Side-chain swaps in a nanobody against a DUF5615 protein

The target is a DUF5615 domain-containing protein from Bacteroidota: MRLKFFIDAHLPQSLVSFFSEHDVVHSSELSEGNLTSDKTINALSIAELRIVITKDSDFYYSYLAVKEPYKLVLVKLGNMRLKDLKKYFEQNAPQIITLMQESSFIILEPEKIRILE

The starting nanobody, numbered sequentially along its chain, is: EVQLVESGGGVVQPGGSLRLSCAASGFTSSIKVEEWVRQAPGKGPEWVSSILIRSLTALYADSVKGRFTISRDNSKNTLYLQMNSLRPEDTALYYCARGDFVSVASGGKEYDYSSQGTLVTVSS

The predicted pose of the binder on its target:
Amino acid sequence: MRLKFFIDAHLPQSLVSFFSEHDVVHSSELSEGNLTSDKTINALSIAELRIVITKDSDFYYSYLAVKEPYKLVLVKLGNMRLKDLKKYFEQNAPQIITLMQESSFIILEPEKIRILE
Amino acid sequence: EVQLVESGGGVVQPGGSLRLSCAASGFTSSIKVEEWVRQAPGKGPEWVSSILIRSLTALYADSVKGRFTISRDNSKNTLYLQMNSLRPEDTALYYCARGDFVSVASGGKEYDYSSQGTLVTVSS
Repeated sequence: MRLKFFIDAHLPQSLVSFFSEHDVVHSSELSEGNLTSDKTINALSIAELRIVITKDSDFYYSYLAVKEPYKLVLVKLGNMRLKDLKKYFEQNAPQIITLMQESSFIILEPEKIRILE
Repeated sequence: EVQLVESGGGVVQPGGSLRLSCAASGFTSSIKVEEWVRQAPGKGPEWVSSILIRSLTALYADSVKGRFTISRDNSKNTLYLQMNSLRPEDTALYYCARGDFVSVASGGKEYDYSSQGTLVTVSS
């Protein structure tokens, strides 16, 4: 199934290319750009059924409390050079896409992808 | 406590087939994923395949895609790996593992939890 993603400002726009067969938006493409509020991101996610990919644990807490965003990919890769981050996504985007067909909340870690919901 | 017992390894010629089994027992309330992992002589662990227990959706490493099939028999609580079109580079000690995660394609270096491993040797 073709999915819809939103990539948060704290992640590089270049990650869009690893999800190119899907509908992908980076926060820099929005009218407020990288200053787009969490409230706006959650509203967009719910309205468009758009999976949020973010490093920001505030989305984790809002997901637990009120099920916002629609679905969540929480990036917990620590401090990683851009080239290593891109390699991680290049190698693992197919698995992420497959998991998000049936899961609502996953966490990306250096050696594993944890399934919460 | 989970106990994992695997079987089905052996010696086979290139192009041959083997079926690995991994029977699990014990309490497993948090288990969402089962995996096969292999370790070739002198190399680190390499993730082979995962199955999501609820949906039975399978994931495969690129190196085995199209040749290996992971499956599960819920009535026997047993995980399988059907290995076809075997190649010399598939020679390894094969382990099964369970948890609430999928190994990443570049990761899977350490598993807290595995069977003893069953040796698969592919050679003419």

All structures and binding effects here are computed, not measured.

The first mutant pairs D100K with F101R. The binder's Asp100 forms a salt bridge with target Arg114 and a backbone hydrogen bond with Ile115, while its Phe101 lies against target Lys112 and Arg114. The takeaway: predicted binding deteriorates sharply from the starting baseline. No reliable pose emerges, plausibly because the new positive charges face a positive patch.

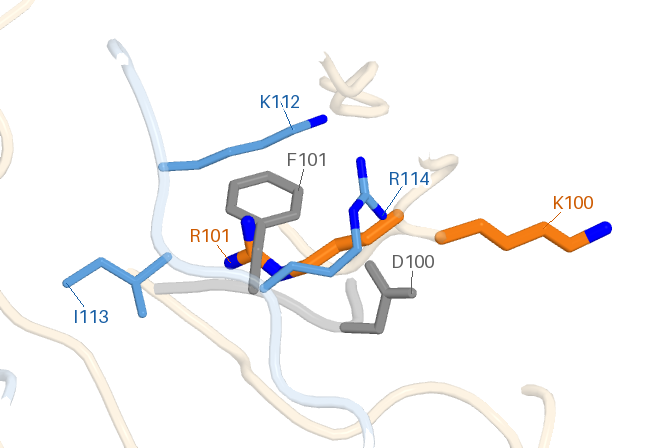
F101R and D100K overlaid on the earlier pose, with old side chains gray, new ones orange, and target Lys112, Ile113 and Arg114 blue. The close-ups each come from a single predicted structure, whose polar contacts are dashed; the discussion ignores those that don't recur across predictions.

Next come L59T and A105L. Binder Leu59 rests on target Gln95 and Thr98, and the backbone of Ala105 hydrogen-bonds to target Asn92. Compared with the baseline, this mutant shows a loss of predicted affinity. Leu105 meets target Gln91, but the smaller Thr59 only grazes Gln95, and the bonds lost include the salt bridge to Arg114. Either swap could be responsible.

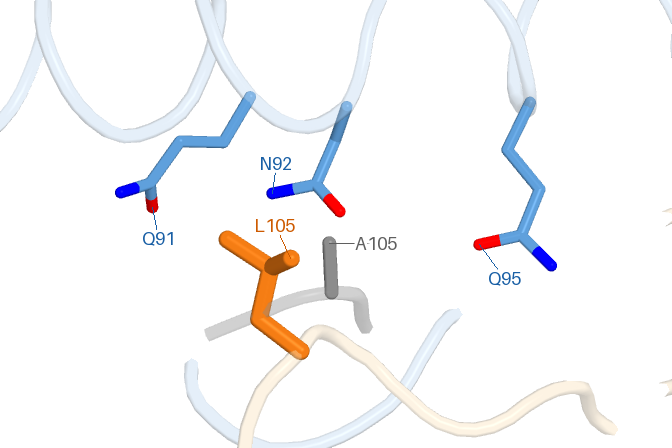
A105L beside target Gln91, Asn92 and Gln95.

F101I alone replaces the ring that covers target Lys112 and Arg114. Once it is in the sequence, affinity is expected to be much lower. The binder cannot be placed with confidence, suggesting that those long side chains pack better against a flat ring than a branched group.

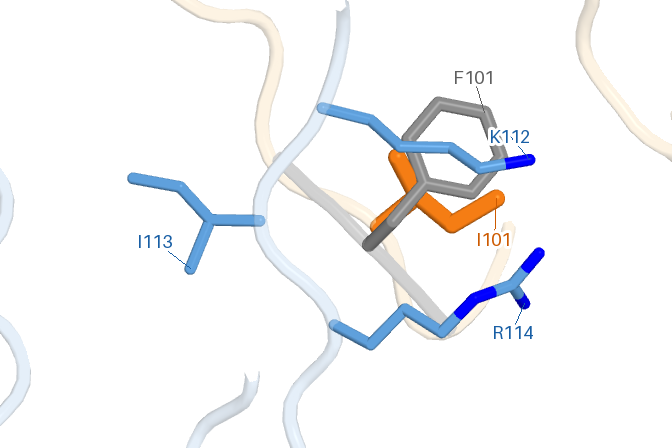
F101I beside target Lys112, Ile113 and Arg114.

L59P changes the leucine lying on target Gln95 and Thr98. This variant loses much of its predicted affinity and has no dependable pose. Proline lacks a backbone NH and may distort the nanobody's strand, besides giving up the leucine's packing.

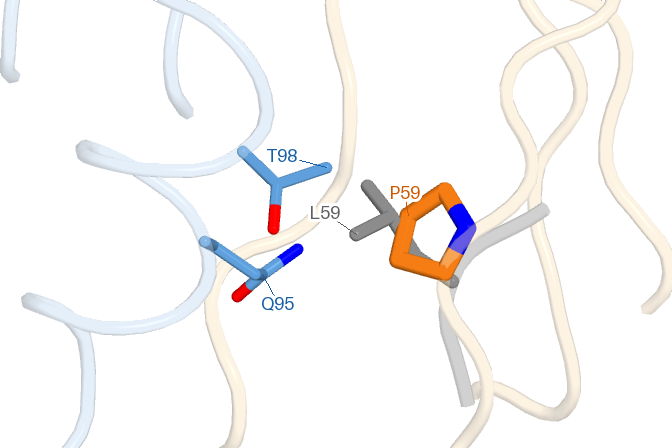
L59P with target Gln95 and Thr98.

V33L and G108S alter a valine that brushes target Ile115 and a glycine whose backbone hydrogen-bonds to target Glu111. Here the takeaway is that modelled binding deteriorates. The pose is uncertain, so the contacts cannot say which added bulk is to blame.

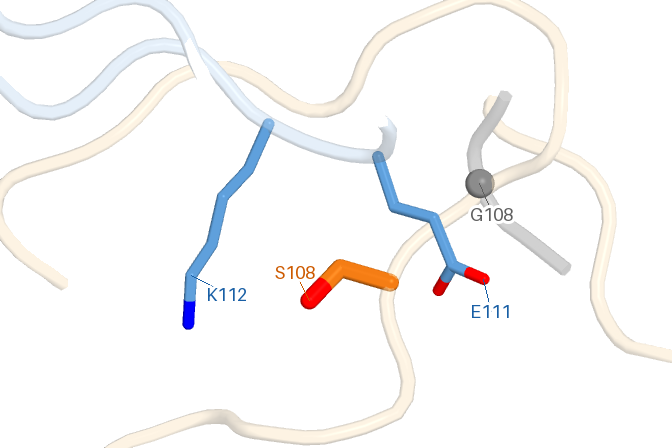
G108S near target Glu111 and Lys112.

T57V comes with V102Y. Binder Thr57 hydrogen-bonds to target Glu102, while binder Val102 touches target Leu99 and pairs backbones with Ile113. Against the baseline, the mutant shows a large predicted loss of affinity. No clear pose is found. Valine lacks threonine's bonding hydroxyl and tyrosine may crowd Leu99, but the effects cannot be separated.

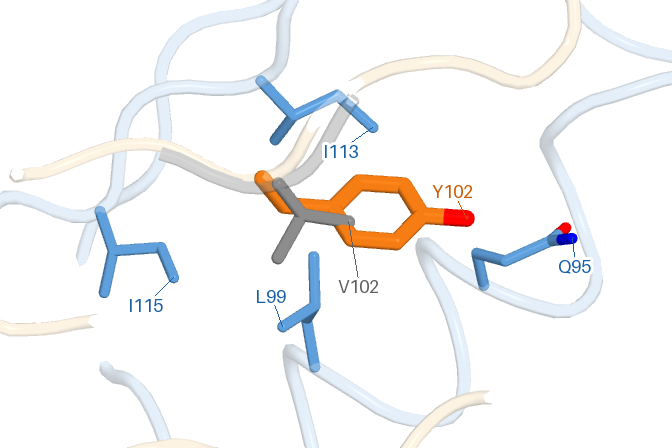
V102Y among target Gln95, Leu99, Ile113 and Ile115.

L52F and V104L enlarge two hydrophobic residues. Leu52 sits on target Leu99 and Glu102. Val104 nestles among target Tyr88, Asn92, Glu111, Lys112 and Ile113, pairing backbones with Glu111. With both swaps in place, computed affinity is lower. Leu104 keeps valine's contacts and Phe52 adds target Ile115, yet the Arg114 salt bridge disappears, as do hydrogen bonds from binder Lys32 and Ala105. Those losses may outweigh the extra packing.

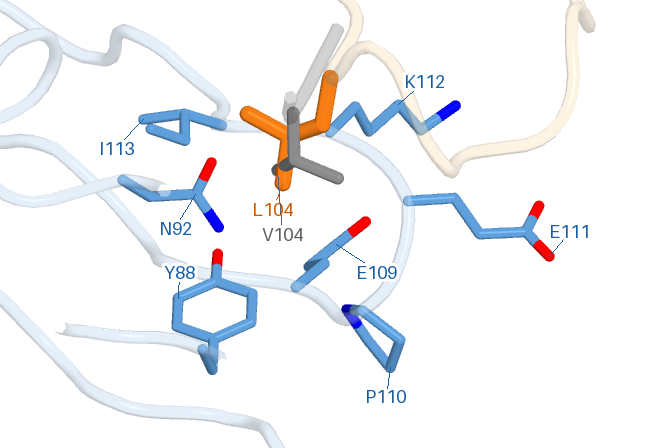
V104L among target Tyr88, Asn92 and Glu109 through Ile113.

V104W puts tryptophan into that same pocket, between the target's helix at Tyr88 and its strand at Ile113. The variant is predicted to lose affinity heavily. It has no trustworthy pose, probably because the rigid double ring does not fit.

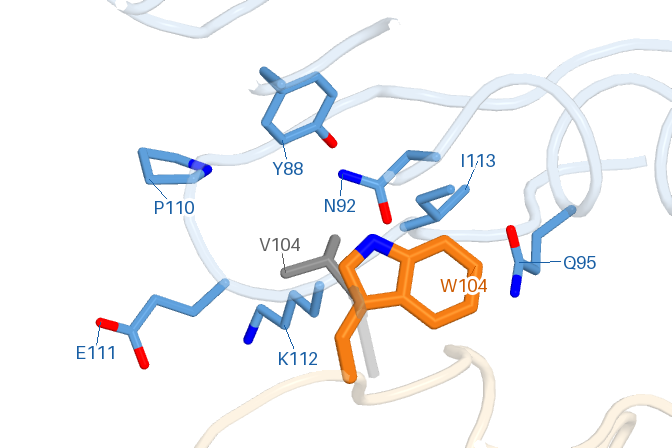
V104W with target Tyr88, Asn92, Gln95 and Pro110 through Ile113.

V104Y replaces the same pocket valine with tyrosine. The takeaway: predicted binding deteriorates steeply. Placement is again uncertain, hinting that even a single ring is an awkward shape here.

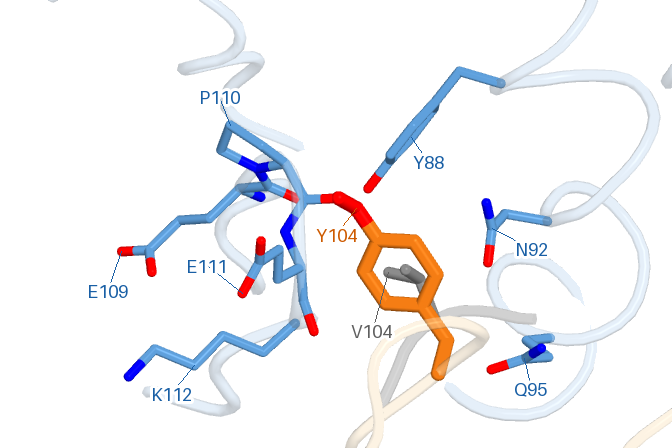
V104Y with target Tyr88, Asn92, Gln95 and Glu109 through Lys112.

V102P and K109H replace the valine paired with target Ile113 and a lysine that skims target Glu111. Relative to the baseline, this binder shows a severe drop in expected affinity. It finds no convincing pose. Proline is the likelier culprit, since it cannot donate a hydrogen bond for strand pairing, though it is not tested alone.

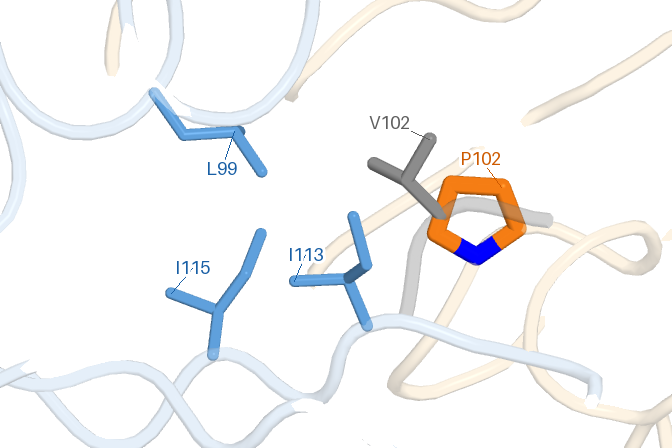
V102P overlaid on the earlier pose, with target Leu99, Ile113 and Ile115.

S106G and E110G remove two binder side chains: Ser106 hydrogen-bonds to target Gln91, and Glu110 has no lasting contact. Once both are in, predicted affinity is higher, and this becomes the baseline. The glycines only brush target Glu111 and Lys112, while the Arg114 salt bridge and binder Lys32's hydrogen bond vanish, so contacts don't explain the gain. The loop may bend more comfortably.

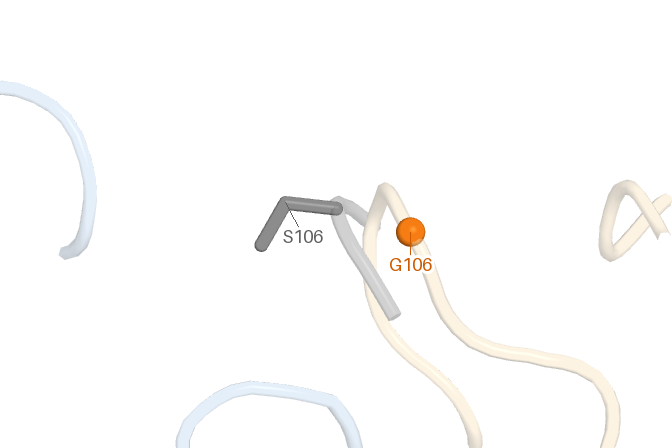
S106G, with the previous binder overlaid on the new pose.

F101N and G106R change the ring on target Lys112 and Arg114 and the new glycine near target Glu111. This variant loses a great deal of modelled affinity. Asn101 keeps the ring's partners but offers less surface, and Arg106 meets target Gln91 close to the positive Lys87. Both could hurt, despite new hydrogen bonds from binder Lys32.

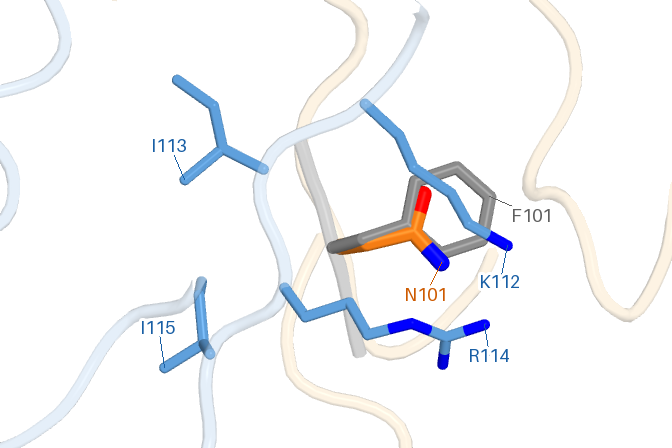
F101N beside target Lys112 through Ile115.

S55N and V104Q replace a serine hydrogen-bonded to target Glu102 and the pocket valine. The takeaway for this pair: computed binding deteriorates greatly. Gln104 hydrogen-bonds to target Tyr88, Asn92 and the Lys112 backbone, but Asn55 merely touches target Glu102. The lost bond and the cost of burying a polar amide may both contribute.

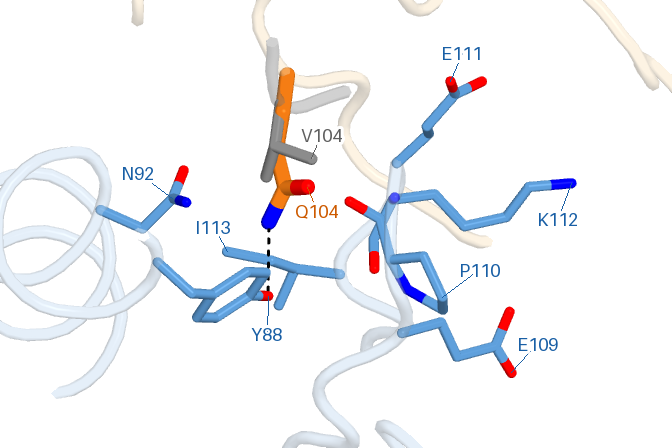
V104Q among target Tyr88, Asn92 and Glu109 through Ile113.

A58P changes an alanine with no persistent target contact. Compared with the baseline, the binder shows a predicted gain in affinity, and the swap is carried forward. Pro58 also stays off the target, while binder Lys32 regains its bond to the Ile115 backbone and Val104 loses contact with target Ile113. The effect looks indirect, perhaps a stiffening beside binder Leu59.

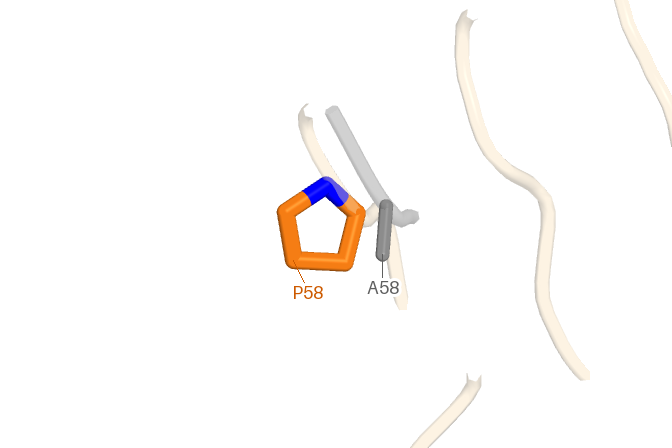
A58P, with no target residue close enough to draw.

T57K and V104D put charges in place of a threonine grazing target Thr98 and Glu102 and the valine beside target Tyr88 and Glu111. With them in the sequence, affinity is predicted to be far lower. The pose is unresolved. Burying aspartate near Glu111 is probably costly, though the lysine may share the blame.

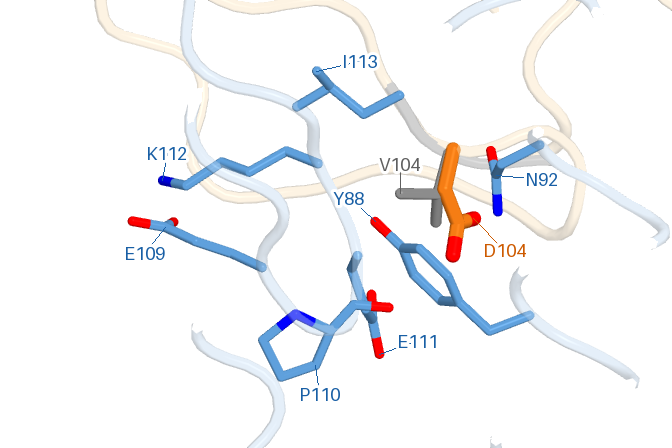
V104D among target Tyr88, Asn92 and Glu109 through Ile113.

V104R and A105H alter the pocket valine and its neighbor, which touches target Gln91 and bonds to Asn92. The variant loses predicted affinity. Arg104 hydrogen-bonds to target Asn92 and Gln95 but leaves Tyr88, and His105 gives up alanine's contacts. Arginine's flexible stem may let its charge reach polar partners, limiting the damage.

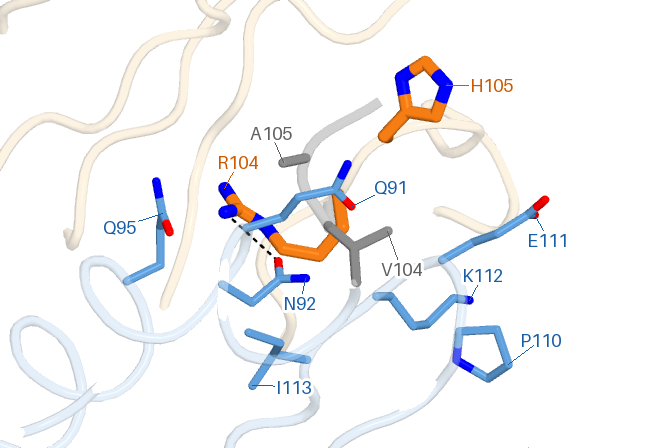
V104R and A105H with target Gln91, Asn92, Gln95 and Pro110 through Ile113.

V104L returns to the pocket by target Tyr88, now with S30G at a serine that makes no stable contact. The takeaway: predicted binding improves, and both swaps join the baseline. Leu104 adds target Gln95 and Ile113 while leaving Pro110, Gly30 stays clear, and binder Lys32 and Ala105 lose hydrogen bonds. Fuller packing is a plausible cause, but neither swap is isolated, and leucine fared worse alongside L52F on the earlier baseline.

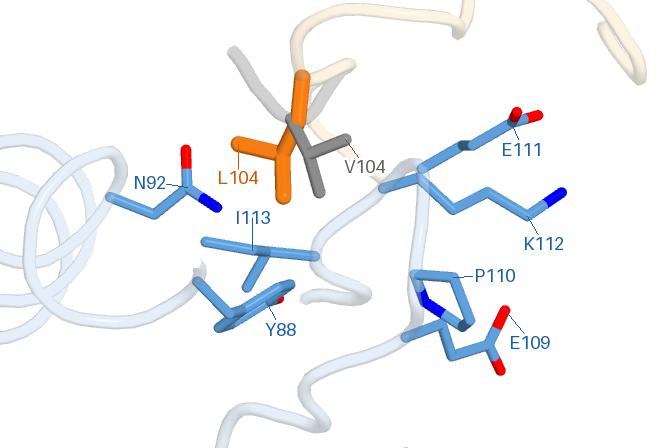
V104L with target Tyr88, Asn92 and Glu109 through Ile113.

L104H replaces that leucine, wedged between target Tyr88, Gln95 and Ile113. Against the baseline, the mutant shows a large loss of computed affinity. His104 hydrogen-bonds to target Tyr88 and the backbones of Glu109 and Lys112, but loses Gln95. Polar bonds apparently cannot replace a snug aliphatic fit.

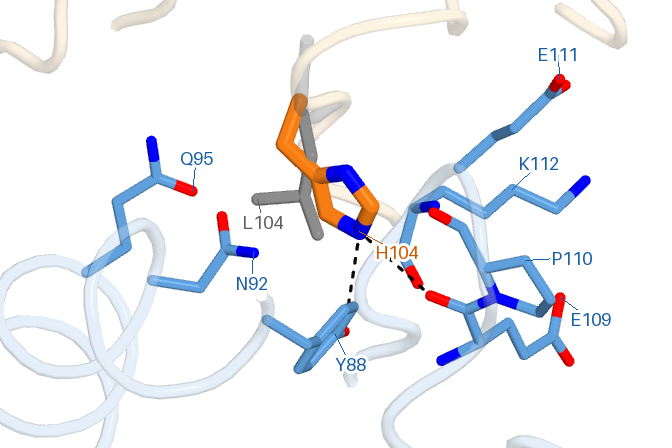
L104H with target Tyr88, Asn92, Gln95 and Glu109 through Lys112.

The best design carries S30G, A58P, V104L, S106G and E110G. It has a confidently modelled interface and is predicted to bind far better than the start: EVQLVESGGGVVQPGGSLRLSCAASGFTSGIKVEEWVRQAPGKGPEWVSSILIRSLTPLYADSVKGRFTISRDNSKNTLYLQMNSLRPEDTALYYCARGDFVSLAGGGKGYDYSSQGTLVTVSS

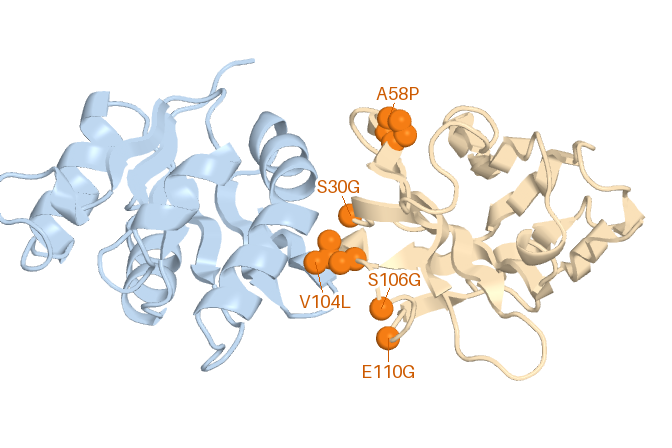
The final complex, with the target pale blue, the binder pale orange and the changed side chains as orange spheres.

For this target, the predictions favor a loop that pairs with its strand, joining the backbones of binder positions 100, 102 and 104 to target Ile115, Ile113 and Glu111. They prefer phenylalanine at 101 over target Lys112 and Arg114, a compact valine at 102 against target Leu99, and leucine or valine in the pocket at 104. Along the target's helix, the best design keeps leucines at binder positions 52 and 59 for packing, and Ser55 to hydrogen-bond with target Glu102. Proline at binder position 58 and the glycine pair at 106 and 110 seem to help indirectly.

The predictions disfavor rings, polar groups and charges at 104, added positive charge facing target Arg114, and proline at 59 or 102, although several of these lessons rest on paired swaps. Extra hydrogen bonds alone are a poor guide to predicted affinity here.